Side-chain replacements in a minibinder against a Bacillus glutaredoxin family protein

The target, a glutaredoxin family protein from Bacillus, has the sequence: MKIKEVIIYTNPFCMPCIWVKNWLDSKKINYAEKVIVDNEENFNELKTLNSEGTPTIRVSYEDGTEEIIIGYLVDKLEKVFHIK

The starting minibinder, 94 residues long, has the sequence: SRLLRRLRRKIRRFRELQAIEDLSEEEKDEMIEVLGDIVDLVRRIGVGSTELQFLADYIDMIRESMEFEEVSKEQIRVASRFIEMAEEALEAAQ

The site on the target is built mostly from loops, which carry Asn11, Phe13 and Cys14, Ile36 to Asp38, and Asn50 to Thr54. Helices contribute Pro16, Phe43, Leu46 and Lys47. The binder meets this surface with its third and fourth helices.

All structures and outcomes here are computed rather than measured, and each change in binding reflects how a structure prediction model rates that variant's interface. Each design is compared with the baseline, the best sequence up to that point.

The first design puts tyrosine in place of Phe54, on the binder's third helix, and the modelled interaction stays about the same. Phenylalanine rests against target Ser51 and Glu52, and tyrosine against Glu52 and Gly53. The added hydroxyl makes no hydrogen bond to the target, and binder Arg81 loses one to the backbone of target Val37. Phenylalanine stays.

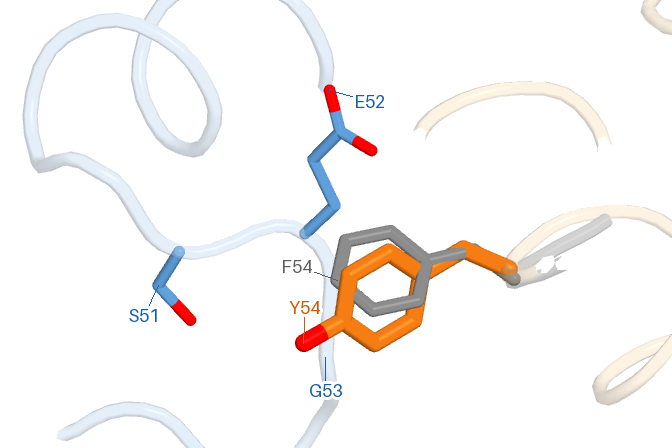
Tyrosine in place of binder Phe54 near target Ser51, Glu52 and Gly53, with the old side chain gray, the new one orange and target residues blue. The close-ups each come from a single predicted structure, whose polar contacts are dashed; the text counts only contacts that most of the models share.

With tyrosine in place of Val78, on the fourth helix, the modelled interaction gets weaker. Valine sits among target Pro12, Phe13 and Val37, a nonpolar nook that probably has little room for a ring. The variant cannot be positioned reliably, so crowding is only an inference. Valine is kept.

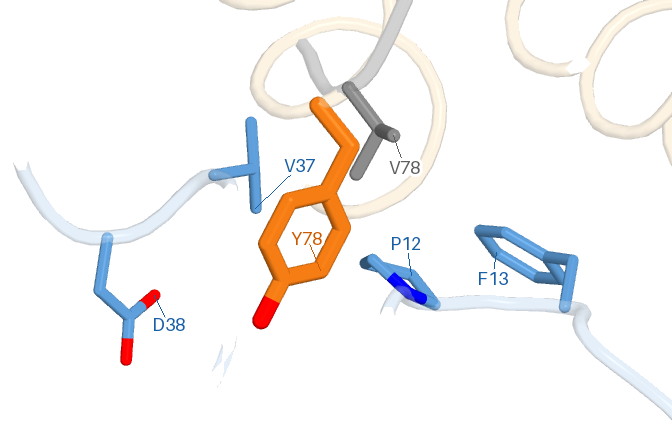
Tyrosine in place of binder Val78, with target Pro12, Phe13 and Val37.

Glutamate in place of Tyr58, on the third helix, strengthens the modelled interaction. Tyrosine touches target Ile36 and hydrogen-bonds to the backbone of Thr54, whereas glutamate bonds to both Asn11 and Thr54. A carboxylate appears well suited to these amide and hydroxyl donors. Binder Phe54 also leaves target Ser51 and gains contact with Ile36, Phe43 and Leu46. Glu58 enters the baseline.

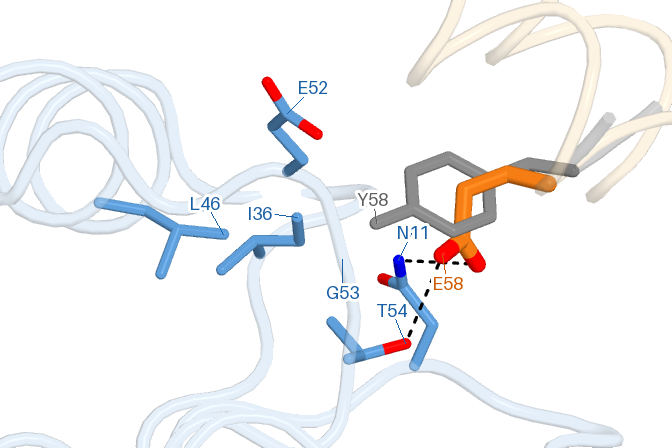
Glutamate in place of binder Tyr58, with target Asn11, Ile36 and Thr54.

Leucine in place of Val78 makes the modelled interaction much weaker. No dependable arrangement emerges to compare with valine's fit against target Pro12, Phe13 and Val37. Leucine is nonpolar too, but like tyrosine it reaches farther, which suggests a limit on size. The baseline is unchanged.

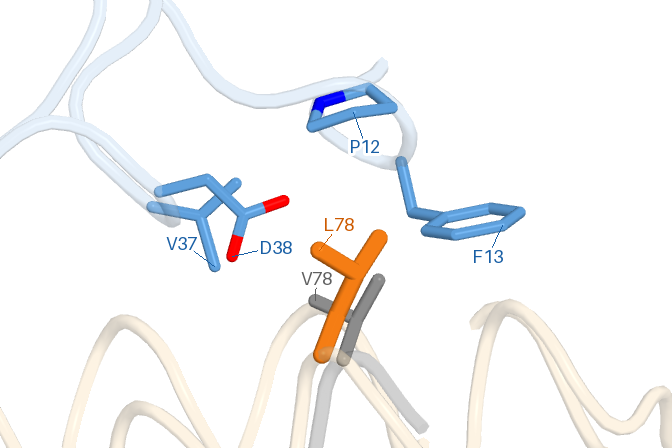
Leucine in place of binder Val78, with target Pro12, Phe13 and Val37.

The next design has leucine in place of Phe54, and the modelled interaction gets stronger. Leucine keeps the ring's contacts with target Phe43, Leu46 and Glu52 but gives up Ile36 and Thr54. Binder Glu58 now lies against those two and adds a hydrogen bond to the Thr54 backbone, so the smaller neighbour may let it settle closer. Leu54 is carried forward.

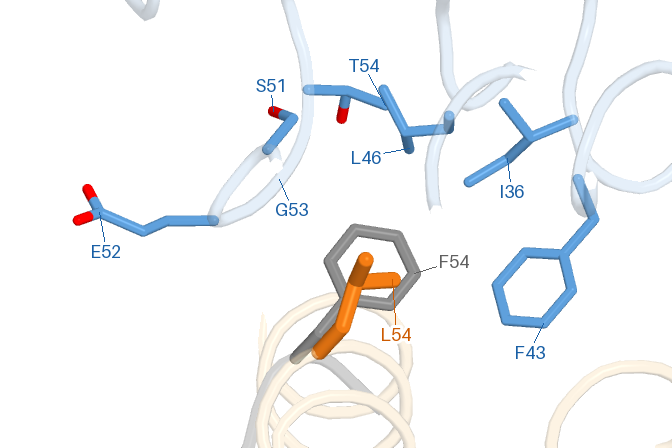
Leucine in place of binder Phe54, with target Ile36, Phe43, Leu46 and Glu52.

Tryptophan in place of Ile62, on the third helix, weakens the modelled interaction sharply. Isoleucine leans on target Phe13. The variant's placement is uncertain, but a double ring is plausibly too bulky for this spot. Isoleucine remains.

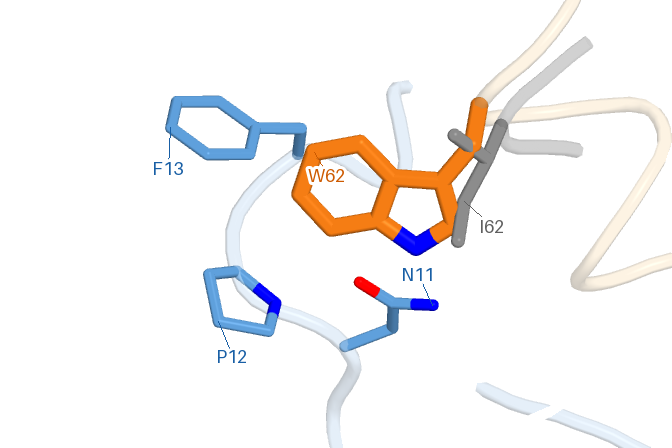
Tryptophan in place of binder Ile62, with target Asn11, Pro12 and Phe13.

With proline in place of Glu51, early in the third helix, the modelled interaction is weaker. Glutamate touches target Phe43 and forms a salt bridge with Lys47. Proline still touches the lysine but has no charge to pair with it and no longer meets Phe43, which probably explains the loss. Glutamate is retained.

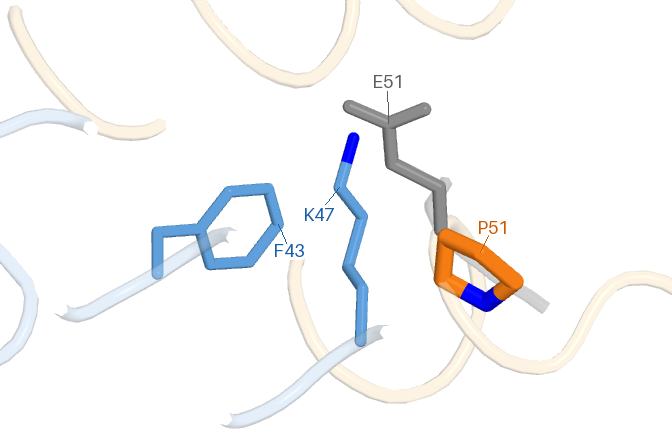
Proline in place of binder Glu51, with target Phe43 and Lys47.

Tyrosine in place of Phe82, on the fourth helix, also weakens the modelled interaction. Phenylalanine lies against target Asn11, Ile36 and Val37. Tyrosine adds a hydrogen bond to Asn11 but loses Ile36, and binder Val78 parts from target Pro12. The new bond seems not to repay the lost nonpolar packing, and the replacement is dropped.

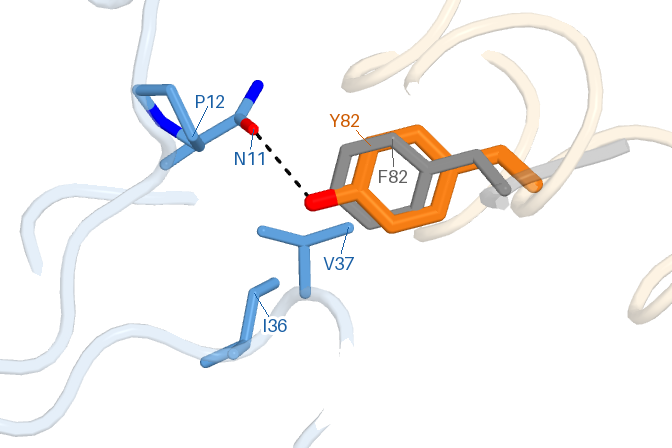
Tyrosine in place of binder Phe82, with target Asn11, Ile36 and Val37.

Histidine in place of Met61, on the third helix, makes the modelled interaction much stronger. Methionine touches only target Cys14. Histidine keeps that contact, reaches Pro16, and hydrogen-bonds to both the backbone and the side chain of target Thr54. Its ring offers a flat face as well as polar nitrogens, which likely suits this mixed surface. Binder Ser65 also gains contact with target Phe13. His61 joins the baseline.

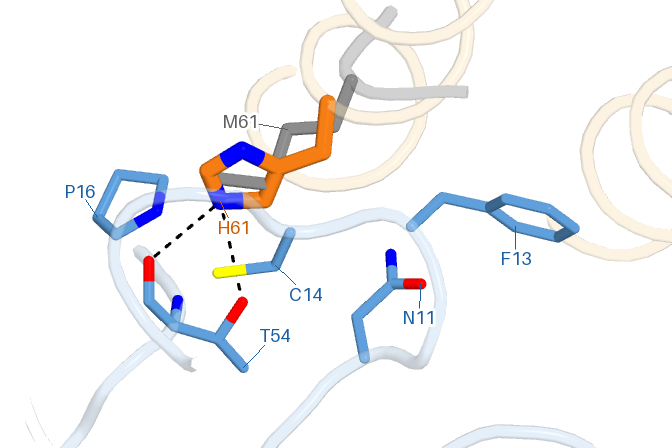
Histidine in place of binder Met61, with target Cys14, Pro16 and Thr54.

Histidine in place of Thr50, on the same helix, leaves the modelled interaction much as it was. Threonine touches target Asn50, and histidine adds contact with Ser51 and a bond to its backbone. Meanwhile binder Leu54 and Asp57 lose packing along target Glu52 and Gly53, perhaps cancelling the gain. Threonine stays.

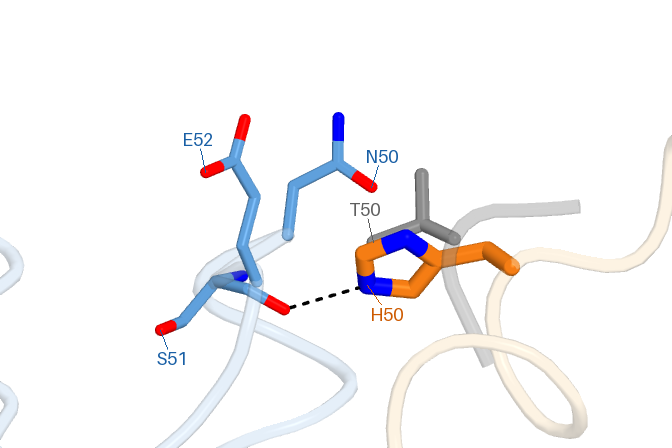
Histidine in place of binder Thr50, with target Asn50, Ser51 and Glu52.

With glutamine in place of His61, the modelled interaction gets weaker. Glutamine preserves the hydrogen bonds to target Thr54 and the contact with Cys14 but, like methionine, misses Pro16. This suggests that the ring's packing matters alongside its hydrogen bonds. Histidine is kept.

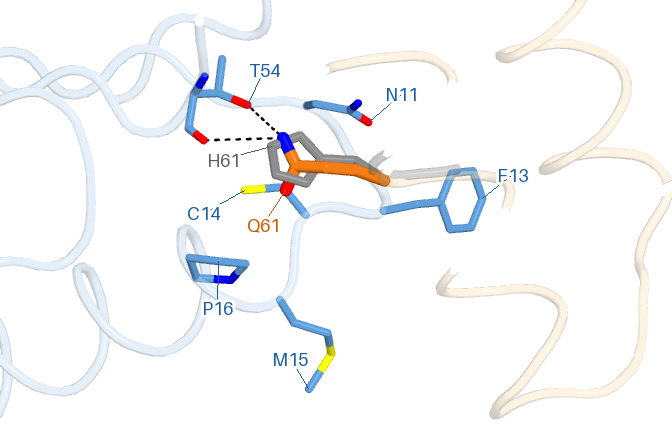
Glutamine in place of binder His61, with target Cys14, Pro16 and Thr54.

Asparagine in place of Asp57, on the third helix, gives a stronger modelled interaction. Aspartate touches target Gly53 and bonds to the backbone of Thr54, while asparagine bonds to the backbone of Glu52 instead. The amide can donate a hydrogen bond to a carbonyl, and it removes a negative charge near that target glutamate. Either effect may help, and Asn57 is carried forward.

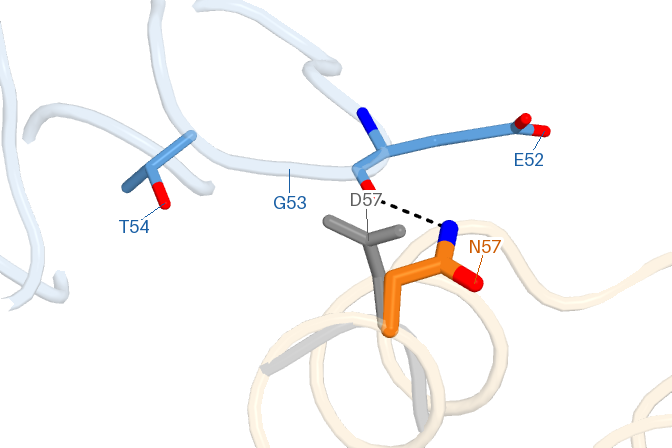
Asparagine in place of binder Asp57, with target Glu52, Gly53 and Thr54.

Tryptophan in place of Gln75, on the fourth helix, greatly weakens the modelled interaction. Both side chains lie against target Phe13, and binder Ser65 merely trades its packing on that residue for a backbone hydrogen bond. These contacts do not explain so large a loss. Glutamine remains.

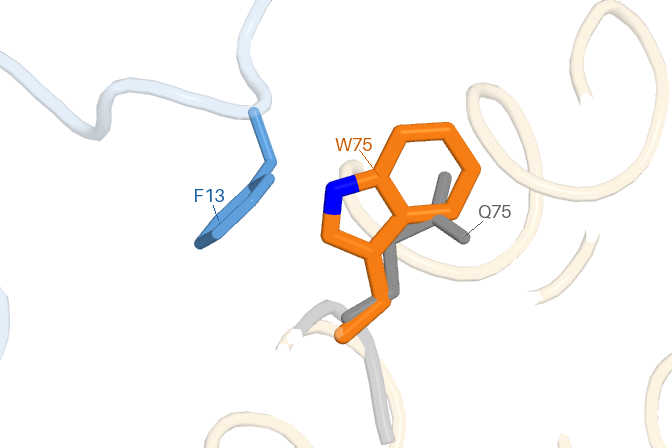
Tryptophan in place of binder Gln75, with target Phe13.

Valine in place of Ile62 makes little difference to the modelled interaction. Valine keeps isoleucine's contact with target Phe13, and binder Phe82 picks up contact with target Asn11. The position seems to tolerate a smaller branched side chain far better than tryptophan's bulk. The baseline keeps isoleucine.

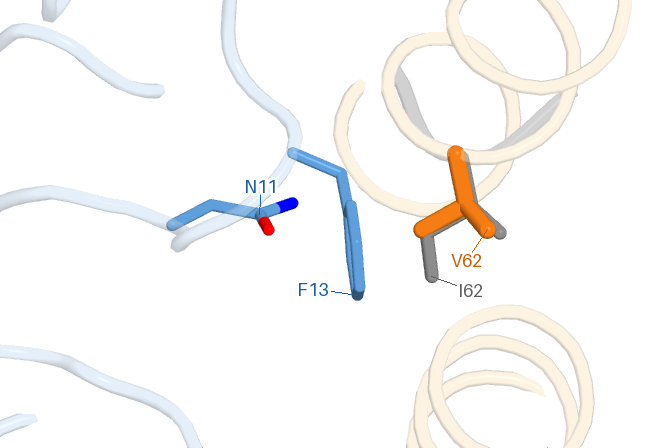
Valine in place of binder Ile62, with target Asn11 and Phe13.

With histidine in place of Glu58, the modelled interaction becomes much weaker. Glutamate links target Asn11 and Thr54 by hydrogen bonds while resting on Ile36. The variant has no trustworthy placement, but histidine, like the original tyrosine, presumably cannot reproduce the carboxylate's geometry. Glutamate stays.

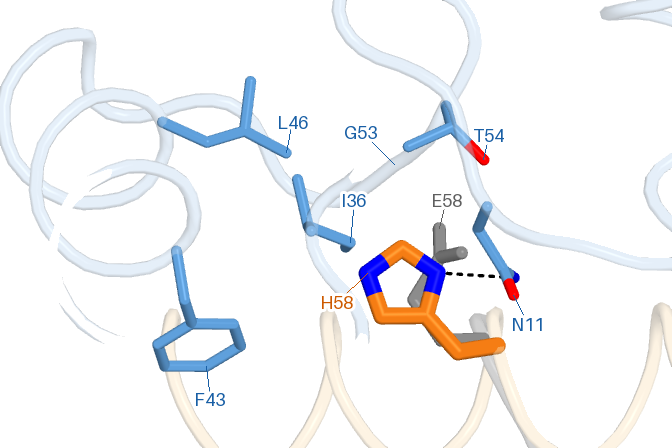
Histidine in place of binder Glu58, with target Asn11, Ile36 and Thr54.

Methionine in place of Gln75 yields a far weaker modelled interaction. Glutamine rests on target Phe13, and methionine's contacts cannot be assigned with confidence. Two less polar side chains of different shapes thus fare poorly here, for reasons that remain unclear. The replacement is set aside.

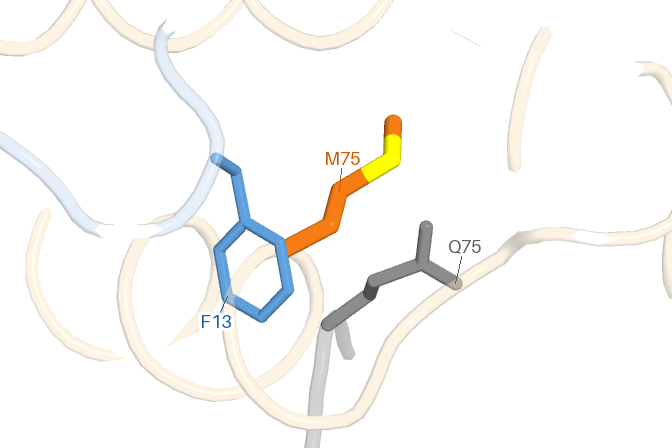
Methionine in place of binder Gln75, laid onto the baseline's pose, with target Phe13.

With methionine in place of Phe68, on the third helix, the modelled interaction is essentially unchanged. Neither side chain touches the target consistently, so the position appears to lie outside the interface. Phenylalanine is retained.

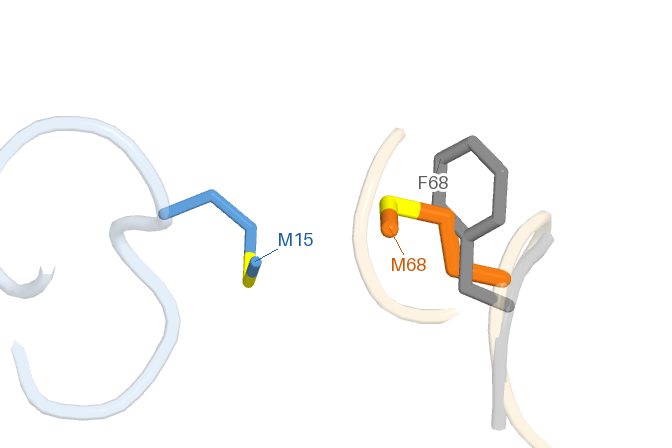
Methionine in place of binder Phe68, with target Met15.

The best design overall carries Leu54, Asn57, Glu58 and His61. Its interface is confidently predicted, and its modelled interaction is much stronger than that of the starting design.

Its sequence is: SRLLRRLRRKIRRFRELQAIEDLSEEEKDEMIEVLGDIVDLVRRIGVGSTELQLLANEIDHIRESMEFEEVSKEQIRVASRFIEMAEEALEAAQ

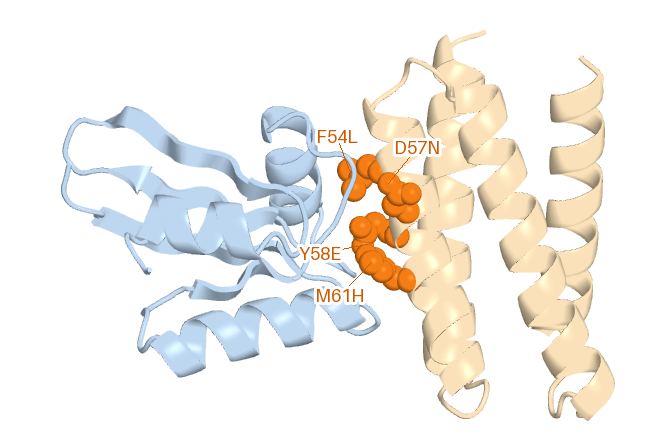
The final complex, with the target pale blue, the binder pale orange and side chains that differ from the start as orange spheres.

Against this target, the predictions favor a polar centre on the binder's third helix: a carboxylate at position 58 linking target Asn11 and Thr54, a histidine at 61 that bonds to target Thr54 while covering Cys14 and Pro16, and a neutral amide at 57 for the backbone of target Glu52. Around it they favor leucine at 54 against target Phe43 and Leu46, phenylalanine at 82 against target Ile36 and Val37, and glutamate at 51 paired with target Lys47.

Near target Phe13, the predictions favor valine at binder position 78, isoleucine or valine at 62, and glutamine at 75. They disfavor extra bulk at 62 or 78, tryptophan or methionine at 75, a ring at 58, proline at 51, and a hydrogen bond at 82 gained at the expense of nonpolar packing.